The target is a winged helix-turn-helix domain-containing protein from Halegenticoccus.

Target sequence: MTRKWDPNGVFDVLADPHVRRILVETRAKRRSVKDLSRICDGSESSIYRRVGVMATHGLLREETKVDREGHHYSVYEPNFETIEVRLNANQLLVTLRQADGSSSTFAEGPESIGGEL

Starting binder sequence: MSEEEEIEIDEEGDYEWRITFKKNGKPALVAEIYLKEEDDGEEVLEMKFYLDESILFLEEAIEAVIKLARRILR

The two are predicted to dock like this:
Amino acid sequence: MTRKWDPNGVFDVLADPHVRRILVETRAKRRSVKDLSRICDGSESSIYRRVGVMATHGLLREETKVDREGHHYSVYEPNFETIEVRLNANQLLVTLRQADGSSSTFAEGPESIGGEL
Amino acid sequence: MSEEEEIEIDEEGDYEWRITFKKNGKPALVAEIYLKEEDDGEEVLEMKFYLDESILFLEEAIEAVIKLARRILR
Repeated sequence: MTRKWDPNGVFDVLADPHVRRILVETRAKRRSVKDLSRICDGSESSIYRRVGVMATHGLLREETKVDREGHHYSVYEPNFETIEVRLNANQLLVTLRQADGSSSTFAEGPESIGGEL
Repeated sequence: MSEEEEIEIDEEGDYEWRITFKKNGKPALVAEIYLKEEDDGEEVLEMKFYLDESILFLEEAIEAVIKLARRILR
């Protein structure tokens, strides 16, 4: 049985190599969009869109900071410790486990995994 | 300079595999895979990643799990 894919599915987000790079770089150090734009060689608007989607899926958490001139800006860090991937006949499941023991599970359809098994 | 990518799948037990991804002869990712049976009798392959440099290879790891699943879950 084929399930419809979720247009905001976590697999689509994680399939983006820039998203995975953002996770690695923000794990090493909390980073702003400006920092990530430079590191990932992408526009600030493109990075801003990605971190927003990542935060919506619980992949990143946001902290507001204040610069020397009093301007507010956001920095980001990962919001999970592990990813568990489970695969059955027609479905790939991703579970994000957080440091506090909570978890979120997302299901993806065949298109996200390159077709039915 | 070319990159050589190699995927090794080692059977660790009846329901357990280890996937090692190598780049230029060096391990880039090591993942453990388990075959489990759900309550309805459906078999599931499960793999766990920790958030570190290995996350960069998540797409390759998922592709490897899918290929393994096509051999085992059928």

Every structure and outcome here is a computed prediction, and none has been checked in the lab.

The first step puts arginine in place of the binder's Met47, and the variant should bind far less tightly than the starting design. Met47 sits in the binder's fourth strand, hydrogen bonding backbone to backbone with the target's Val85. With arginine, no reliable complex emerges, perhaps because a charge is costly beside this hydrophobic stretch of target strand.

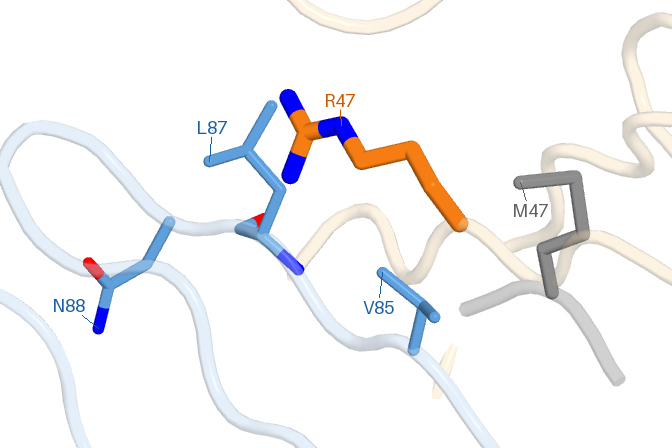
Arginine (orange) in place of Met47 (gray), overlaid on the earlier pose, with target residues Val85, Leu87 and Asn88 in blue. Dashes in these pictures mark polar contacts in a single prediction; the text goes by what most predictions agree on, which may be fewer bonds.

Next comes tyrosine in place of the binder's Phe49, which probably loosens binding. Phe49 continues the strand pairing with the target's Ile83 and rests its ring against Val85. Tyrosine adds only a hydroxyl, yet the binder's placement becomes uncertain. That polar group may lack a partner here.

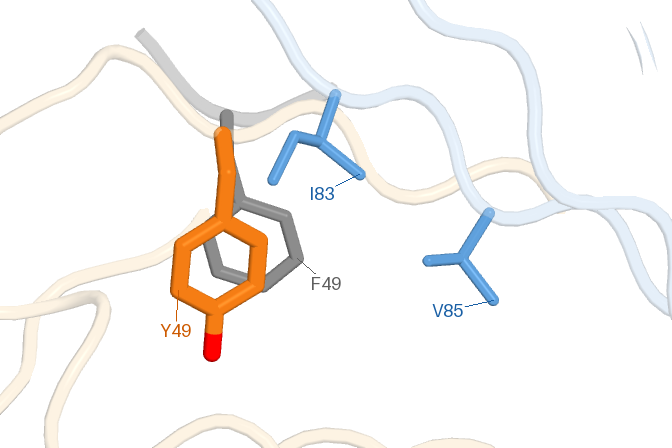
Tyrosine in place of Phe49, with the target's Ile83 and Val85.

With aspartate in place of Ile55, in the binder's helix, the predicted interaction weakens sharply. Isoleucine lies against the target's Ile83, while the aspartate variant has no dependable docking position. A short, charged side chain is likely a poor substitute for that greasy contact.

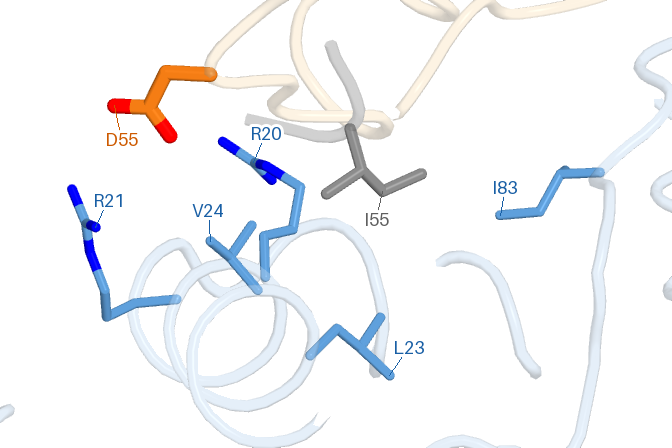
Aspartate in place of Ile55, overlaid on the earlier pose, with the target's Arg20, Leu23, Val24 and Ile83.

Between the starting design and a variant with lysine in place of Leu58, the better predicted binder is the starting design. Leu58, also in the binder's helix, contacts the target's Leu14. Lysine leaves the complex poorly defined, plausibly because its charge is unwelcome on a hydrophobic surface.

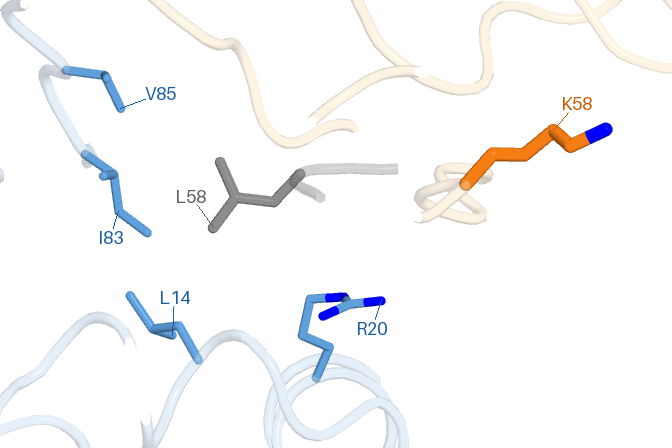
Lysine in place of Leu58, overlaid on the earlier pose, with the target's Leu14, Arg20, Ile83 and Val85.

Phenylalanine in place of the binder's Leu51 is predicted to lower affinity. This loop leucine nestles against the target's Arg27, Pro78 and Phe80, and its backbone hydrogen bonds to Arg27 and Glu81. No convincing binding arrangement appears with phenylalanine, whose rigid ring may be too bulky for the niche.

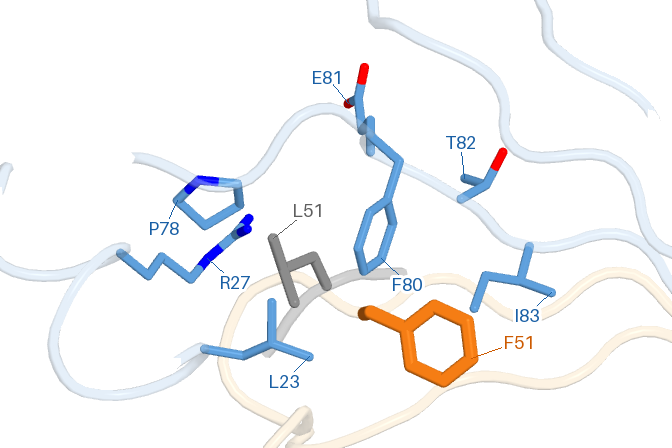
Phenylalanine in place of Leu51, with target residues including Arg27, Pro78, Phe80 and Glu81.

Proline in place of Leu29, in the binder's third strand, should tighten binding, and this variant becomes the current lead. Neither residue keeps steady contact with the target. Elsewhere, the binder's Glu46 gains a salt bridge to the target's Arg86, Met47 settles against Val85, Leu58 trades Leu14 for Arg20, and Leu51 loses its backbone bond to Glu81. Proline restricts the backbone, so it may act indirectly through the binder's shape.

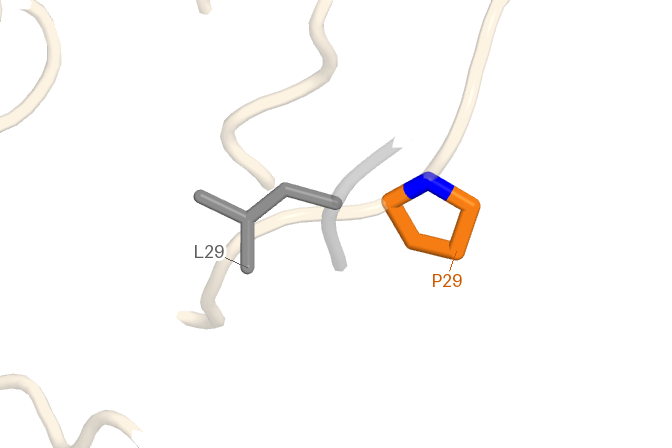
Proline in place of Leu29, with no target residue near enough to draw.

Asparagine in place of Asp52, in a binder loop, probably makes for looser binding than the current lead. Aspartate only grazes the target's Val24, and asparagine grazes Val24 and Arg27. The binder's Leu51 recovers its bond to Glu81, but Ile55 slips off the target's Ile83. Losing a negative charge near Arg27 could contribute.

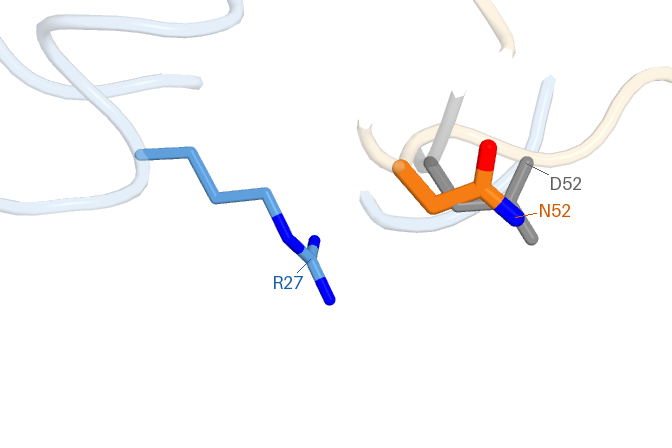
Asparagine in place of Asp52, with the target's Arg27.

Once glutamine is introduced in place of the binder's Asp52, the modelled interaction weakens. The faint contact moves from the target's Val24 to Arg27, too small a change to explain the result.

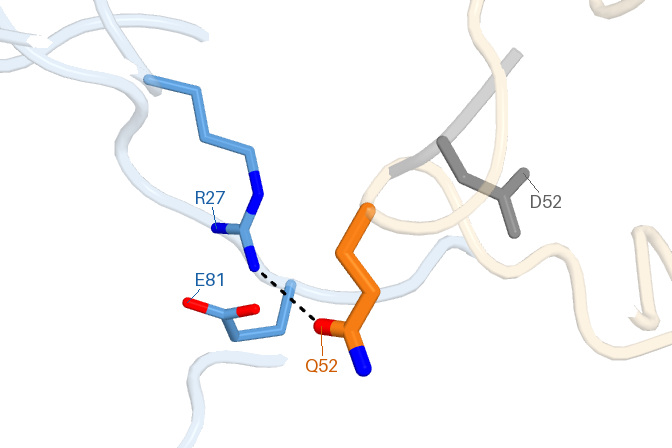
Glutamine in place of Asp52, with the target's Arg27 and Glu81.

Set against a variant with glutamate in place of Asp52, the current lead is expected to bind better. Glutamate just brushes the target's Arg27. Contacts shuffle elsewhere: the binder's Met47 and Leu58 pick up Leu87 and Leu14, while Ile55 and Leu73 let go of Ile83 and Asn88. Since glutamate keeps the charge and asparagine keeps the length, the loop may need both, as aspartate provides.

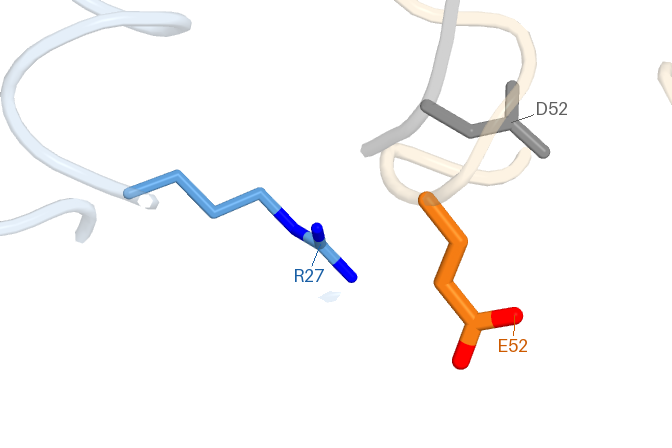
Glutamate in place of Asp52, with the target's Arg27.

Methionine in place of the binder's Phe49 is predicted to leave affinity about the same, so the current lead stays. The backbone bond to the target's Ile83 survives and the Val85 packing goes, while the binder's Leu51 and Leu58 regain Glu81 and Leu14. Taken with the tyrosine result, this suggests that being nonpolar matters more here than being aromatic.

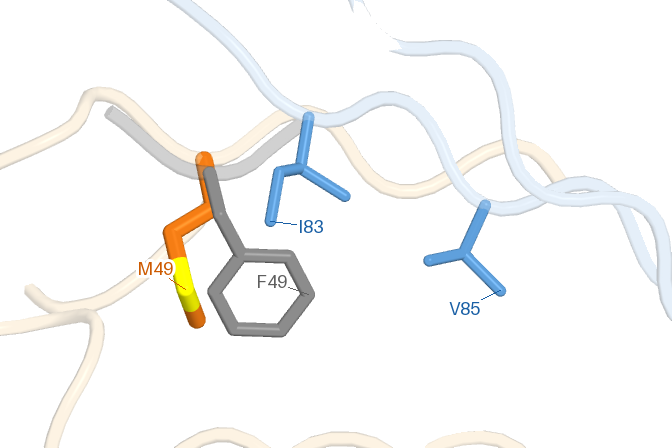
Methionine in place of Phe49, with the target's Ile83 and Val85.

A variant with isoleucine in place of Glu42 should bind much less tightly than the current lead. Glu42, early in the binder's fourth strand, lies against the target's Asn88 and hydrogen bonds to it. Isoleucine's side chain cannot make such a bond, and the complex is no longer predicted with confidence.

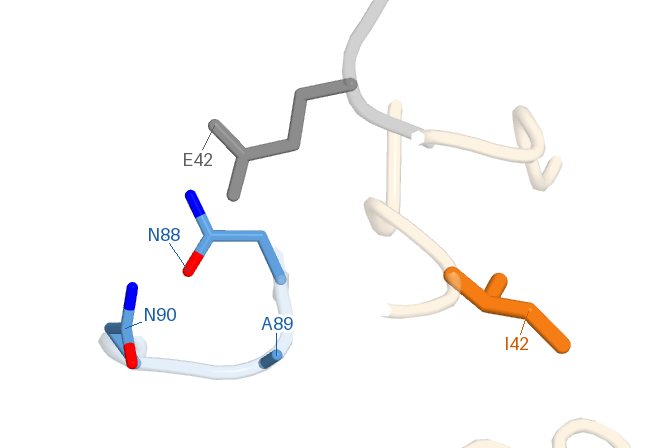
Isoleucine in place of Glu42, overlaid on the earlier pose, with the target's Asn88, Ala89 and Asn90.

Tyrosine in place of the binder's Glu42 probably loosens binding a great deal. Again the docking is uncertain. Tyrosine can hydrogen bond, but its large neutral ring seems unable to reproduce glutamate's fit with the target's Asn88.

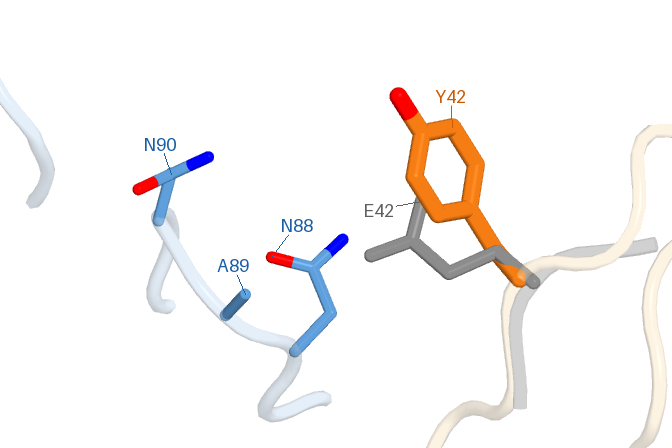
Tyrosine in place of Glu42, with the target's Asn88, Ala89 and Asn90.

With leucine in place of the binder's Ile55, the predicted interaction strengthens greatly, and this mutation joins Pro29 in the current lead. Leucine keeps the backbone hydrogen bond to the target's Arg20 and the contact with Ile83, and now also packs against Arg20, Leu23 and Val24. The binder's Leu51 reaches Ile83 too, though it loses its bond to Arg27, and the Glu46–Arg86 salt bridge and Leu56–Val24 contact disappear. Leucine branches farther from the backbone than isoleucine, which probably helps it fill the space between the target's helix and strand.

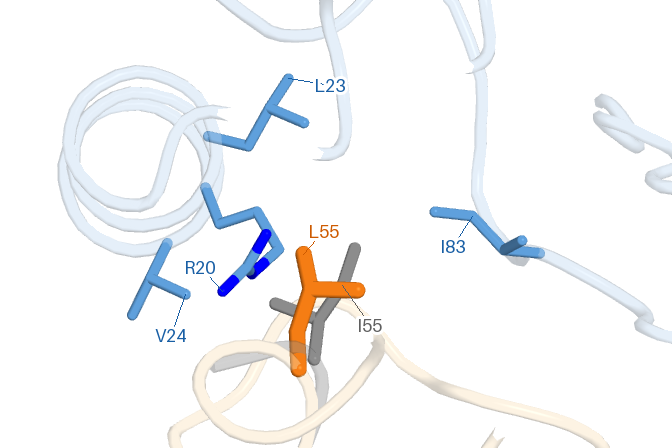
Leucine in place of Ile55, with the target's Arg20, Leu23, Val24 and Ile83.

Comparing leucine in place of Glu59 with the current lead, the prediction favors the lead by a wide margin. This binder helix glutamate formed a salt bridge with the target's Arg20 in the starting design, but now only skims Ala15 and Arg20. Leucine packs against Arg20, and the whole binder shifts. Some contacts return, but the binder's Leu51 leaves Ile83 and its Glu53 loses a salt bridge to Arg21. An acidic residue may help position the helix beside these arginines.

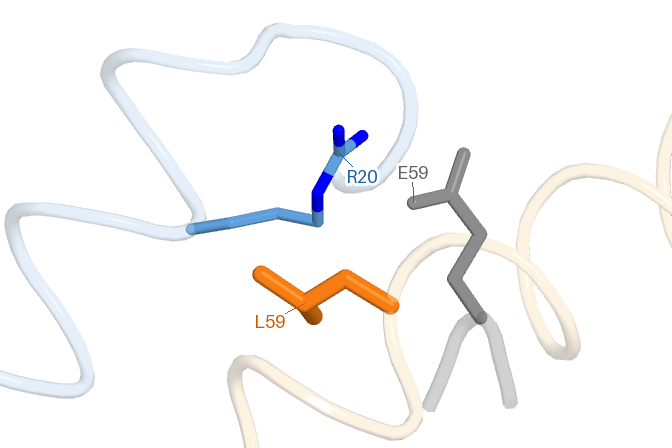
Leucine in place of Glu59, with the old binder overlaid on the new pose and the target's Arg20.

Isoleucine in place of Glu43, in the binder's fourth strand, is expected to lower affinity substantially. Both residues make only glancing contact with the target's Leu87 and Asn88. Farther away, the Glu46–Arg86 and Leu56–Val24 contacts return, while the binder's Leu51 and Glu53 lose their holds on Ile83 and Arg21. Nothing at the mutated position explains so large a drop.

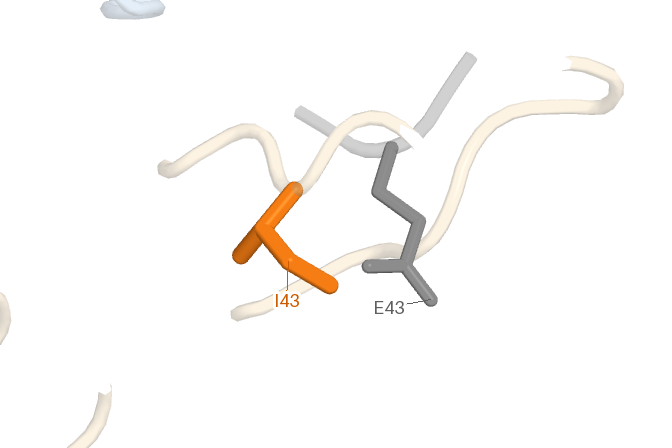
Isoleucine in place of Glu43, with no target residue near enough to draw.

Methionine in place of the binder's Glu43 should bind far less tightly than the current lead. It too scarcely meets the target's Leu87 and Asn88, yet the binder's Leu51 and Leu55 both come away from Ile83. Both hydrophobic replacements disturb distant packing, which suggests an indirect role for this glutamate.

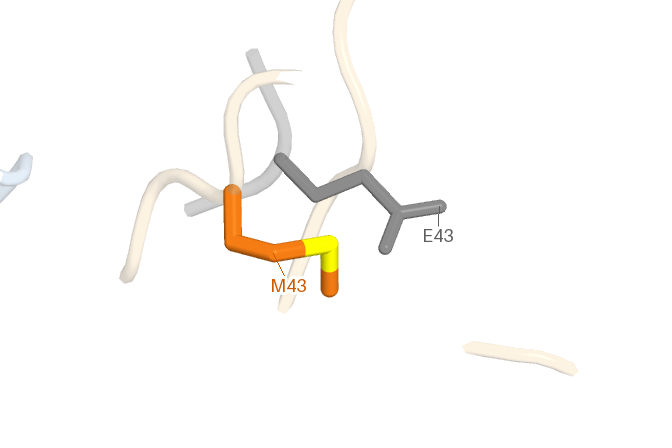
Methionine in place of Glu43, with the old binder overlaid on the new pose and no target residue near enough to draw.

Leucine in place of Val65, in the binder's helix, probably tightens binding, and it is carried into the current lead. In the previous lead, valine hardly reaches the target's Leu87, whereas the longer leucine packs against it. Closing that gap apparently outweighs the loss of a salt bridge between the binder's Glu38 and the target's Arg86.

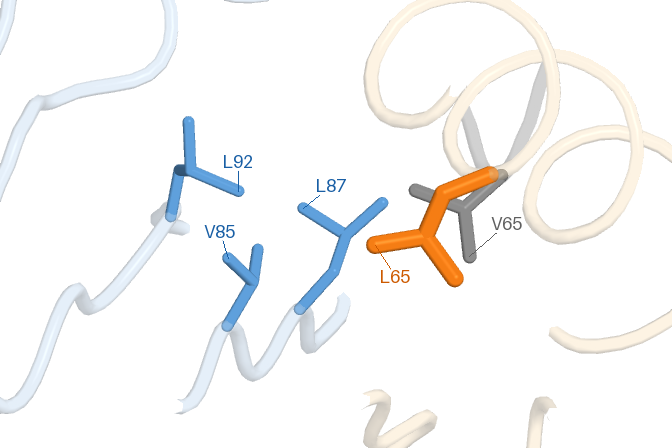
Leucine in place of Val65, with the target's Val85, Leu87 and Leu92.

Once phenylalanine goes in place of Val30, in the binder's third strand, the modelled interaction weakens. Neither residue touches the target consistently, so the contacts offer no explanation. The larger ring might crowd the binder's own fold.

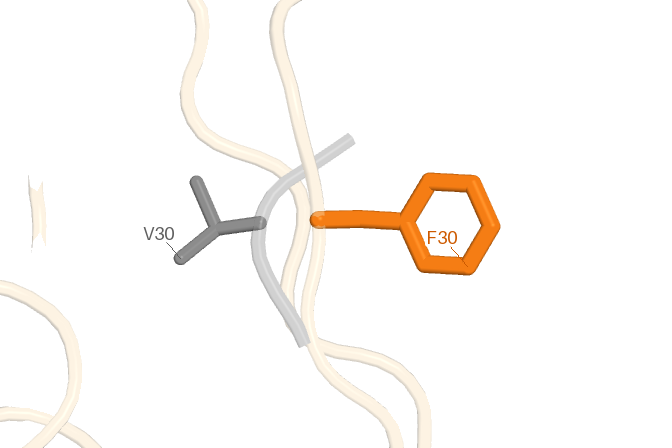
Phenylalanine in place of Val30, with no target residue near enough to draw.

The best design overall carries proline in place of Leu29, leucine in place of Ile55 and leucine in place of Val65. It is predicted to bind far better than the starting design, with a confidently modelled interface.

Final binder sequence: MSEEEEIEIDEEGDYEWRITFKKNGKPAPVAEIYLKEEDDGEEVLEMKFYLDESLLFLEEAIEALIKLARRILR

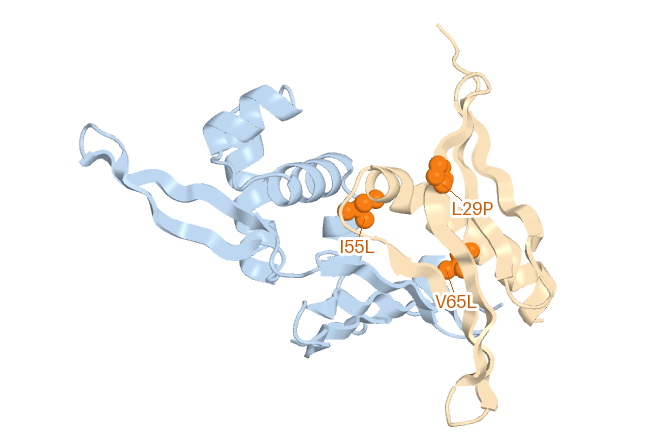
The final complex, with the target in pale blue, the binder in pale orange and the mutated side chains as orange spheres.

For this target, the predictions favor a binder that pairs a strand with the target's Ile83, Val85 and Leu87 and covers the adjoining hydrophobic surface with a helix. The strand does best with nonpolar side chains at binder positions 47 and 49: methionine at the former, phenylalanine or methionine at the latter. Leucine suits position 51, against the target's Arg27, Pro78 and Phe80, and position 58, beside Arg20. It also gives the best modelled fit at 55, among Leu23, Val24 and Ile83, and at 65, against Leu87.

Around that core, the predictions favor keeping the binder's acidic residues: Glu42 for its hydrogen bond to the target's Asn88, and Glu43, Asp52 and Glu59 despite their faint contacts. Away from the interface, they prefer proline at 29 and valine at 30. The changes to avoid are charges at 47, 55 or 58, a hydroxyl on the ring at 49, bulky rings at 30 or 51, and hydrophobic replacements for the glutamates at 42, 43 and 59.